# Mutations in an antibody Fv designed against Rmet_0111

The target was the UPF0225 protein Rmet_0111 from *Cupriavidus metallidurans*.

Target sequence: MTNKGRAGTGPAPCPCGNGAYDTCCGRFHRGEASPPTAEALMRSRYSAYVLGDVSWLRQTWHASTCPPDLSADPGTNWLGLTVKSHAQQDATHATVEFVARYKVGGRAHRLHELSRFVFESREPGEASRWLYVDGDLREPA

Starting Fv, with heavy (HC) and light (LC) chains each numbered sequentially: VH: QVQLVQSGAEVKKPGASVKVSCKASGYFLLPQADHWVRQAPGQGLEWMGYIQFGRSKSKYNEKFRGKATMTSDTSASTAYMELSSLRSDDTAVYYCARSFYHPPSRIYWGQGTTVTVSS VL: DIVMTQSPSTLSASVGDRVTITCKASQDIDDDLAWYQQKPGKAPKLLISDATNLESGVPSRFSGSGSGTEFTLTISSLQPDDFATYFCQQGKTIRLTFGQGTKLEIK

Predicted complex (target, then binder):
């Protein structure tokens, strides 16, 4: 009885490509769990780009690098994500290399980035979490 | 909408330095570059380089390596460009501009900052 | 670098004339070309994006054409407000390059 609405909709695929949204990135977006790795965080941020969830992007962005006045790009049609590599350098530092594909104005584009992540408290007294810091944009191939 | 507001005009003597600021409001989720562009009096537009706002990478036009230094202050949403060892031929309007990386064909321009170097 | 060669450097014309400005790229840039109008003391104003797309609020007498390496900006019936300098800019690479500009003088 309590699950009728969920059963009626079927599992939507996660934008990140890793199974159903509700059991993948959706858990993180709903606050039911924290991403356990930098790759999980990166995938959840890609899904937030697809869904226009600016709040998730801001809260998972390291304060030192988070742009003020974030706004969605509603003219962007996301086509998919490929994770190239994930390396954890130590308990609190990791990198993820990915390619995200998208269309604007009917033309396809690539976002290729080696992203840096840290595991730390966003505010004093808060639990540590993976946060996006910045990254190196790679030239198109 | 992205709006870029630059610091005011500067008059400098040869050998001095100048630092131009560019404060941005608005930020799209797709990666953006903050460019600096020079326009000498009566001349065309000349790309000086870019800095990734909110990211750690910059690139310079080789002509301006050692002459220009681009930096940013993310907490103030401000990009900076400093010119060193000014000469009279550094007299120009200096623009900051913001584009997407792919494609960088659409640009939001600052109003320009006139730098005058008089001997 | 992708070199943008713009012609002519100076153009004199009368109100009502049809004028054409040409921009040539040193390599194929698809349709990643923008045209700008710049009036004295002002920042460049975008007229045309992606070679042919007229920007909102730009008069319909302005049009762009071309692809690949050769592009044209056309003003079909010149008005007094069109006195300005015009630039092309390639947007295929993040290392931006501009045409040298065309100064349009109205007789």

All structures and outcomes were computational predictions, and nothing was measured in the laboratory.

## HC L29I and LC D30H

Combining HC L29I with LC D30H left predicted binding about the same. In CDR-H1, Ile29 still lay against target Tyr49 and Leu57, but gave up Leu70 for Ala72. LC His30 lost the aspartate's salt bridge to target Arg107, which may have been dispensable because LC Asp31 and Asp32 also paired with that arginine. The starting design remained the current lead.

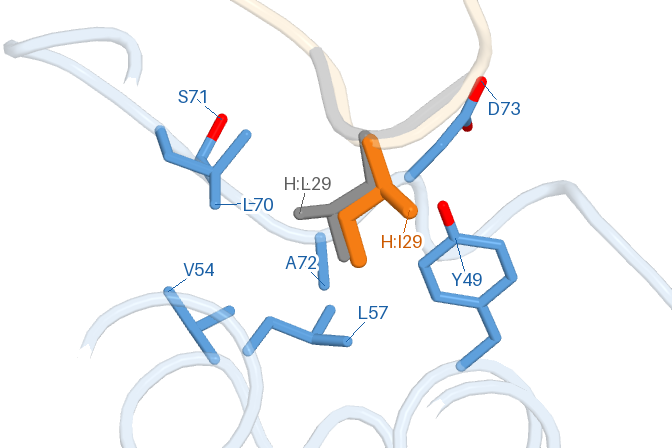
HC L29I beside target Tyr49, Leu57 and Leu70, with the old side chain gray, the new one orange and target residues blue. Only one of the repeated predictions is pictured each time, with dashes for its possible hydrogen bonds; a bond that most other predictions lack is treated as absent in the text.

## HC L29F

The HC L29F mutant underperformed in silico and was dropped. Leucine had rested in a largely hydrophobic patch formed by target Tyr49, Leu57, Leu70 and Ser71. The mutant complex could not be modelled reliably, so the ring's contacts were unknown.

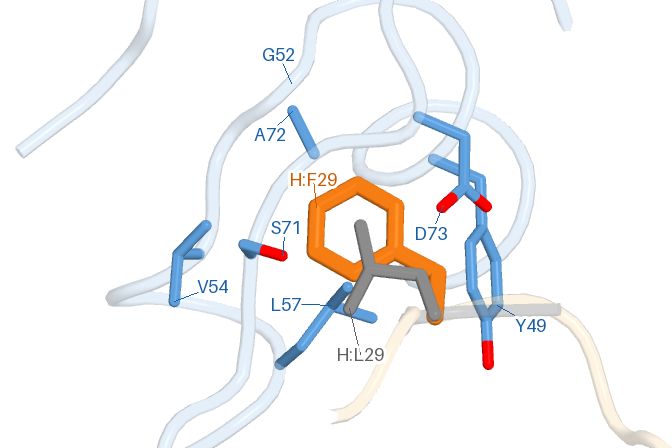
HC L29F near target Tyr49, Val54 and Leu57.

## HC Y27L

HC Y27L made no clear difference in the model and was not retained. Tyrosine had lain along target Pro67, Asp69 and Leu70, whereas leucine touched Pro68 and kept a backbone hydrogen bond to Ser71. This target loop apparently did not require an aromatic partner.

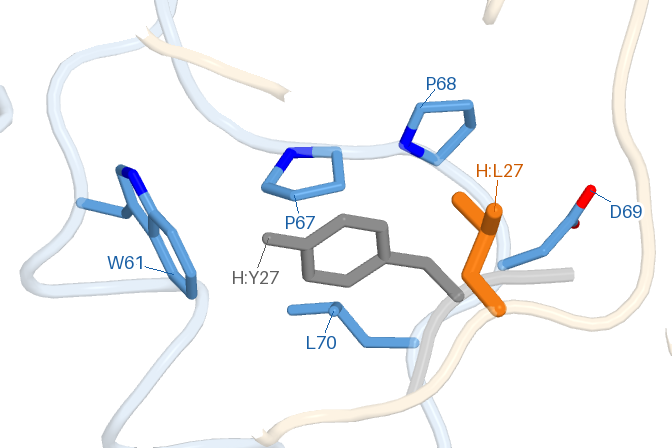
HC Y27L alongside target Pro67, Pro68, Asp69 and Leu70.

## HC Q52H

With HC Q52H in CDR-H2, the Fv was probably less likely to bind, by the model. Both side chains touched target Leu137. HC Arg55 gained a hydrogen bond to target Tyr49, while HC Tyr27 lost its backbone pairing with target Asp69. These mixed changes offered no clear cause, and the current lead stood.

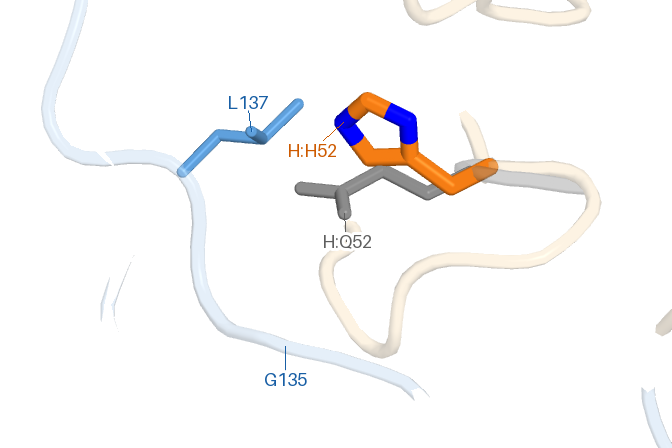
HC Q52H beside target Gly135 and Leu137.

## HC Q52L and F100P

The mutant carrying HC Q52L and F100P roughly matched the current lead in silico and was set aside. Leu52 preserved the contact with target Leu137. In CDR-H3, Phe100 had only grazed target Asp73, and proline made no lasting contact. The salt bridge from HC Lys59 to target Glu139 disappeared. The effects of the two mutations could not be separated.

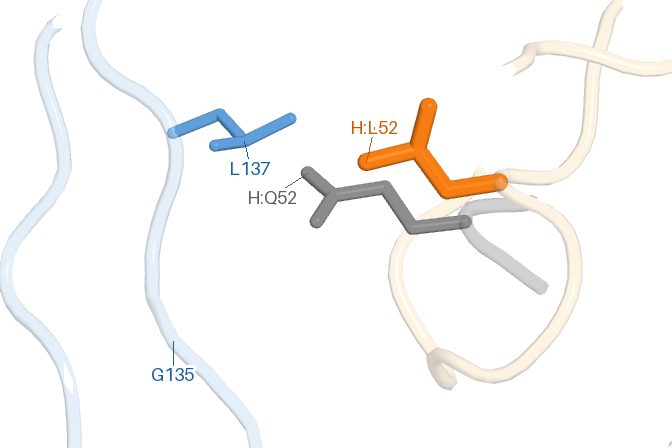
HC Q52L beside target Gly135 and Leu137.

## HC G26H and R55Y

Together, HC G26H and R55Y made binding less likely, by the model, and both were discarded. Gly26 had scarcely reached target Asp69, but Arg55 had formed a salt bridge with target Glu113 and a hydrogen bond to Tyr132. No dependable binding arrangement emerged for the mutant. Removing a positive charge from this acidic surface was a plausible cause, although neither mutation was tested alone.

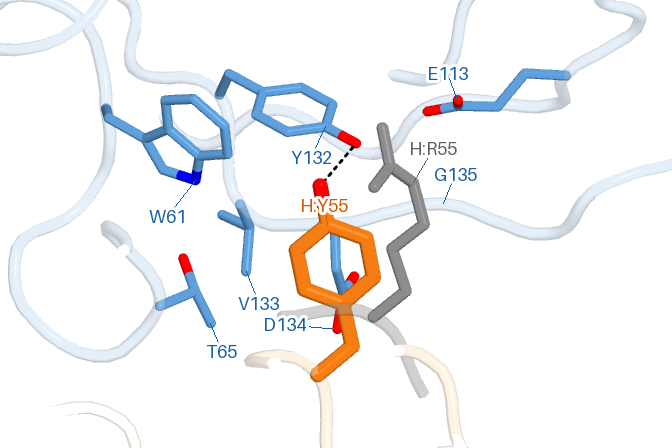
HC R55Y near target Glu113, Tyr132 and Asp134.

## HC L30K

Predicted binding held steady with HC L30K, which was not adopted. Like leucine, lysine lay against target Asp73, Trp78 and Tyr102, presumably through its aliphatic stem. It added a salt bridge to target Asp73 and a hydrogen bond to Thr76, but the cost of desolvating its charge may have offset them.

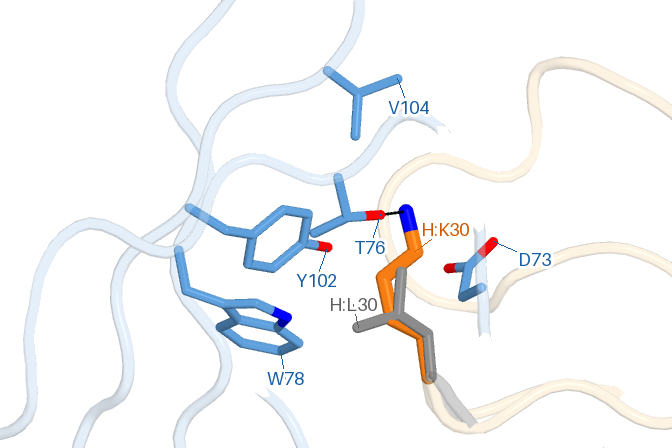
HC L30K among target Asp73, Thr76, Trp78 and Tyr102.

## HC Q52V

HC Q52V outperformed the starting design in silico and became the current lead. Valine touched target Leu137, as glutamine had. Nearby, HC Lys57 replaced HC Lys59 as the salt-bridge partner of target Glu139, and HC Tyr101 gained a hydrogen bond to that glutamate. A compact, β-branched side chain may have suited this nonpolar spot better than glutamine or histidine. Hydrophobicity alone seemed insufficient, since leucine had brought no gain, albeit alongside HC F100P.

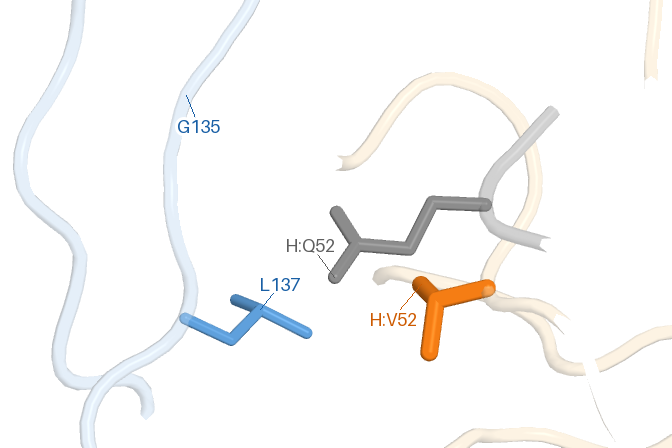
HC Q52V beside target Gly135 and Leu137.

## HC G26Y

Adding HC G26Y left the Fv about as likely to bind, by the model, and the current lead was unchanged. Tyrosine, like glycine, only brushed target Asp69, suggesting that this position was too peripheral to use a large side chain.

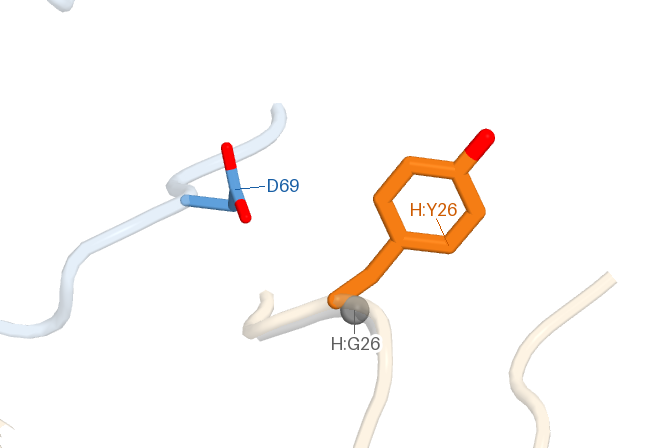
HC G26Y near target Asp69.

## LC D32Y

LC D32Y in CDR-L1 was neutral in silico and was not kept. The aspartate's salt bridge to target Arg107 gave way to a hydrogen bond and close contact from tyrosine, and LC Asp31 also lost its bridge. Aromatic rings often associate with arginine, which may have compensated for the missing charge.

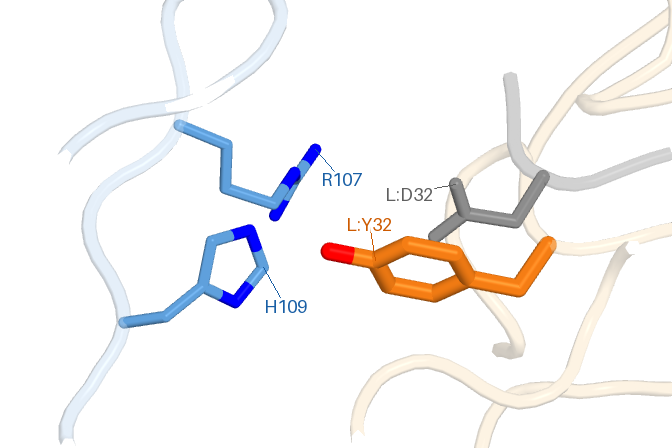
LC D32Y next to target Arg107 and His109.

## HC L29F and Y101F

The mutant with HC L29F and Y101F slightly outperformed the current lead in silico and replaced it. Phe29 covered the same target patch as leucine and extended to Gly52 and Val54. Phe101 stayed against target Leu137 but, lacking a hydroxyl, lost the hydrogen bond to Glu139. This comparison alone could not assign the gain to either mutation.

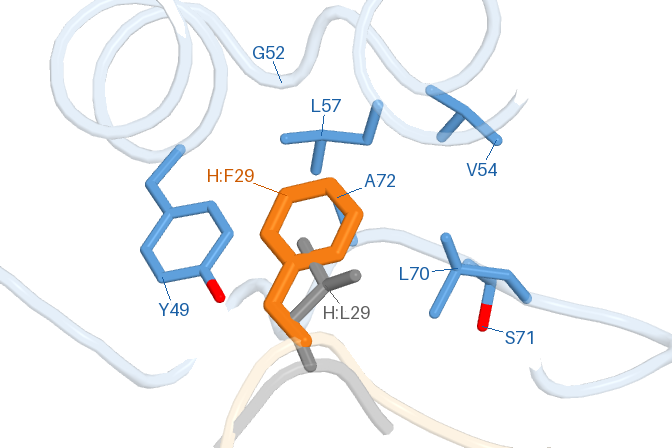
HC L29F among target Tyr49, Gly52, Val54, Leu57 and Leu70.

## HC F29L

The reversion HC F29L made binding less likely, by the model, so Phe29 stayed. Leucine no longer reached target Gly52 or Val54, suggesting that the ring helped by covering the hydrophobic patch more fully. That benefit depended on context, because phenylalanine had underperformed before HC Val52 and Phe101 were present. The contacts did not explain this dependence.

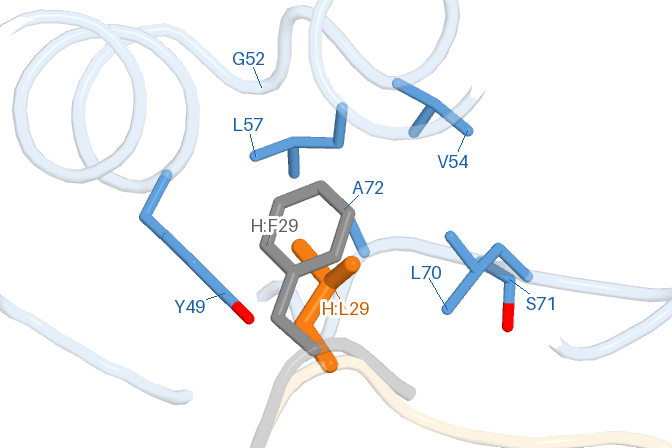
HC F29L among target Tyr49, Gly52, Val54, Leu57 and Leu70.

## HC F101L

HC F101L underperformed in silico and was rejected. Leucine still touched target Leu137, so the direct contacts gave no obvious reason. Farther away, HC Tyr27 lost contact with target Pro68, as did HC Phe53 with target Pro67. An aromatic ring at HC position 101, whether tyrosine or phenylalanine, may have helped to seat the binding loops.

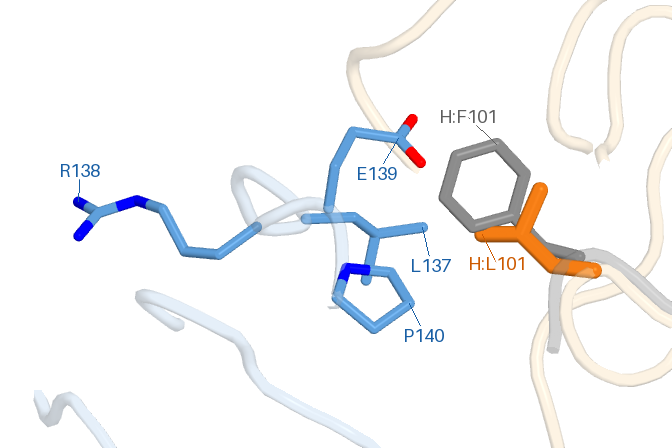
HC F101L beside target Leu137, Arg138, Glu139 and Pro140.

## HC P31M

By the model, the HC P31M mutant was far less likely to bind, and it was discarded. Proline had nestled against target Leu111 and Leu137, whereas the methionine mutant could not be placed on the target with confidence. Proline's rigid ring may have shaped CDR-H1 while fitting a space unsuited to a long, flexible side chain.

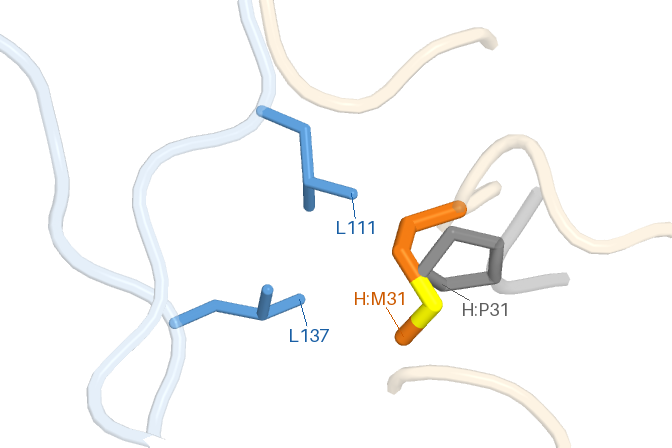
HC P31M near target Leu111 and Leu137.

## HC H102N

HC H102N made the Fv more likely to bind, by the model, and was carried forward. Asparagine retained histidine's backbone hydrogen bond to target Tyr102 and its contact with Pro140. It stopped touching target Glu139 but added a hydrogen bond to the backbone of Arg110, which its small amide was perhaps better shaped to make. Target Glu139, meanwhile, regained its salt bridge with HC Lys59 and met LC Ile94.

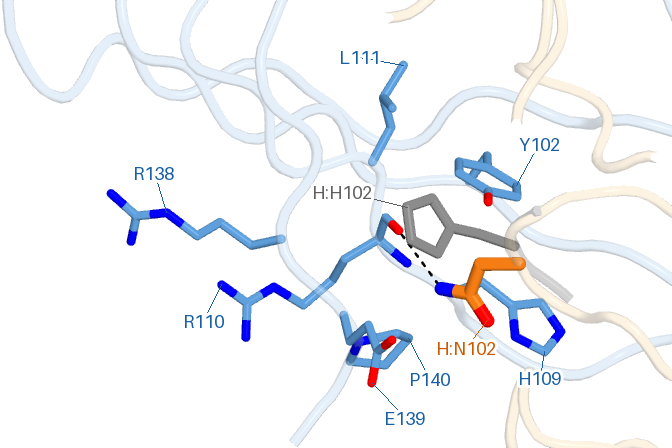
HC H102N among target Tyr102, Arg110, Glu139 and Pro140.

## HC L29F, Q52V, Y101F and H102N combined

The best design carried these four mutations and far outperformed the starting Fv in silico, with a confidently predicted interface.

Final sequence: VH: QVQLVQSGAEVKKPGASVKVSCKASGYFFLPQADHWVRQAPGQGLEWMGYIVFGRSKSKYNEKFRGKATMTSDTSASTAYMELSSLRSDDTAVYYCARSFFNPPSRIYWGQGTTVTVSS VL: DIVMTQSPSTLSASVGDRVTITCKASQDIDDDLAWYQQKPGKAPKLLISDATNLESGVPSRFSGSGSGTEFTLTISSLQPDDFATYFCQQGKTIRLTFGQGTKLEIK

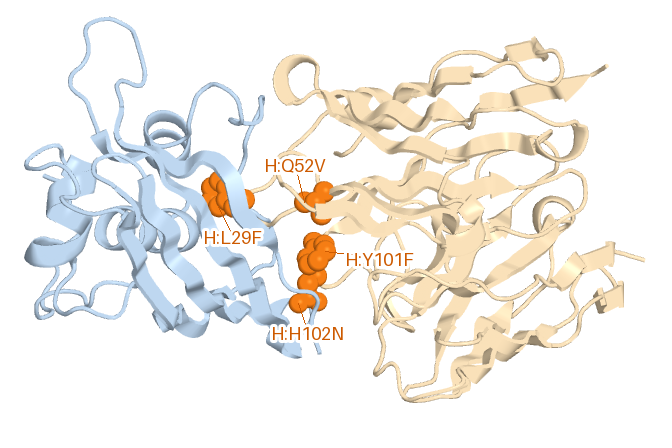
The whole final complex, with the target pale blue, the binder pale orange and side chains differing from the start as orange spheres.

The predictions favored a hydrophobic interface carried mainly by the HC. Phe29 covered target Tyr49, Val54, Leu57 and Leu70, although it surpassed leucine only with HC Val52 and Phe101 present. HC position 30 accepted leucine or lysine against target Trp78 and Tyr102. Around target Leu137, the preferred HC residues were a rigid proline at 31, a compact valine at 52 and an aromatic ring at 101.

Among polar contacts, the predictions favored a small amide at HC position 102 to reach the backbone of target Arg110. The best design also matched charges, pairing HC Arg55 with target Glu113, HC Lys59 with target Glu139, and LC Asp30, Asp31 and Asp32 with target Arg107. That acidic cluster tolerated some substitution, as did HC position 27.

The changes to avoid, by the model, were HC P31M above all, then HC F101L, the pairing of HC G26H with R55Y, and probably HC Q52H.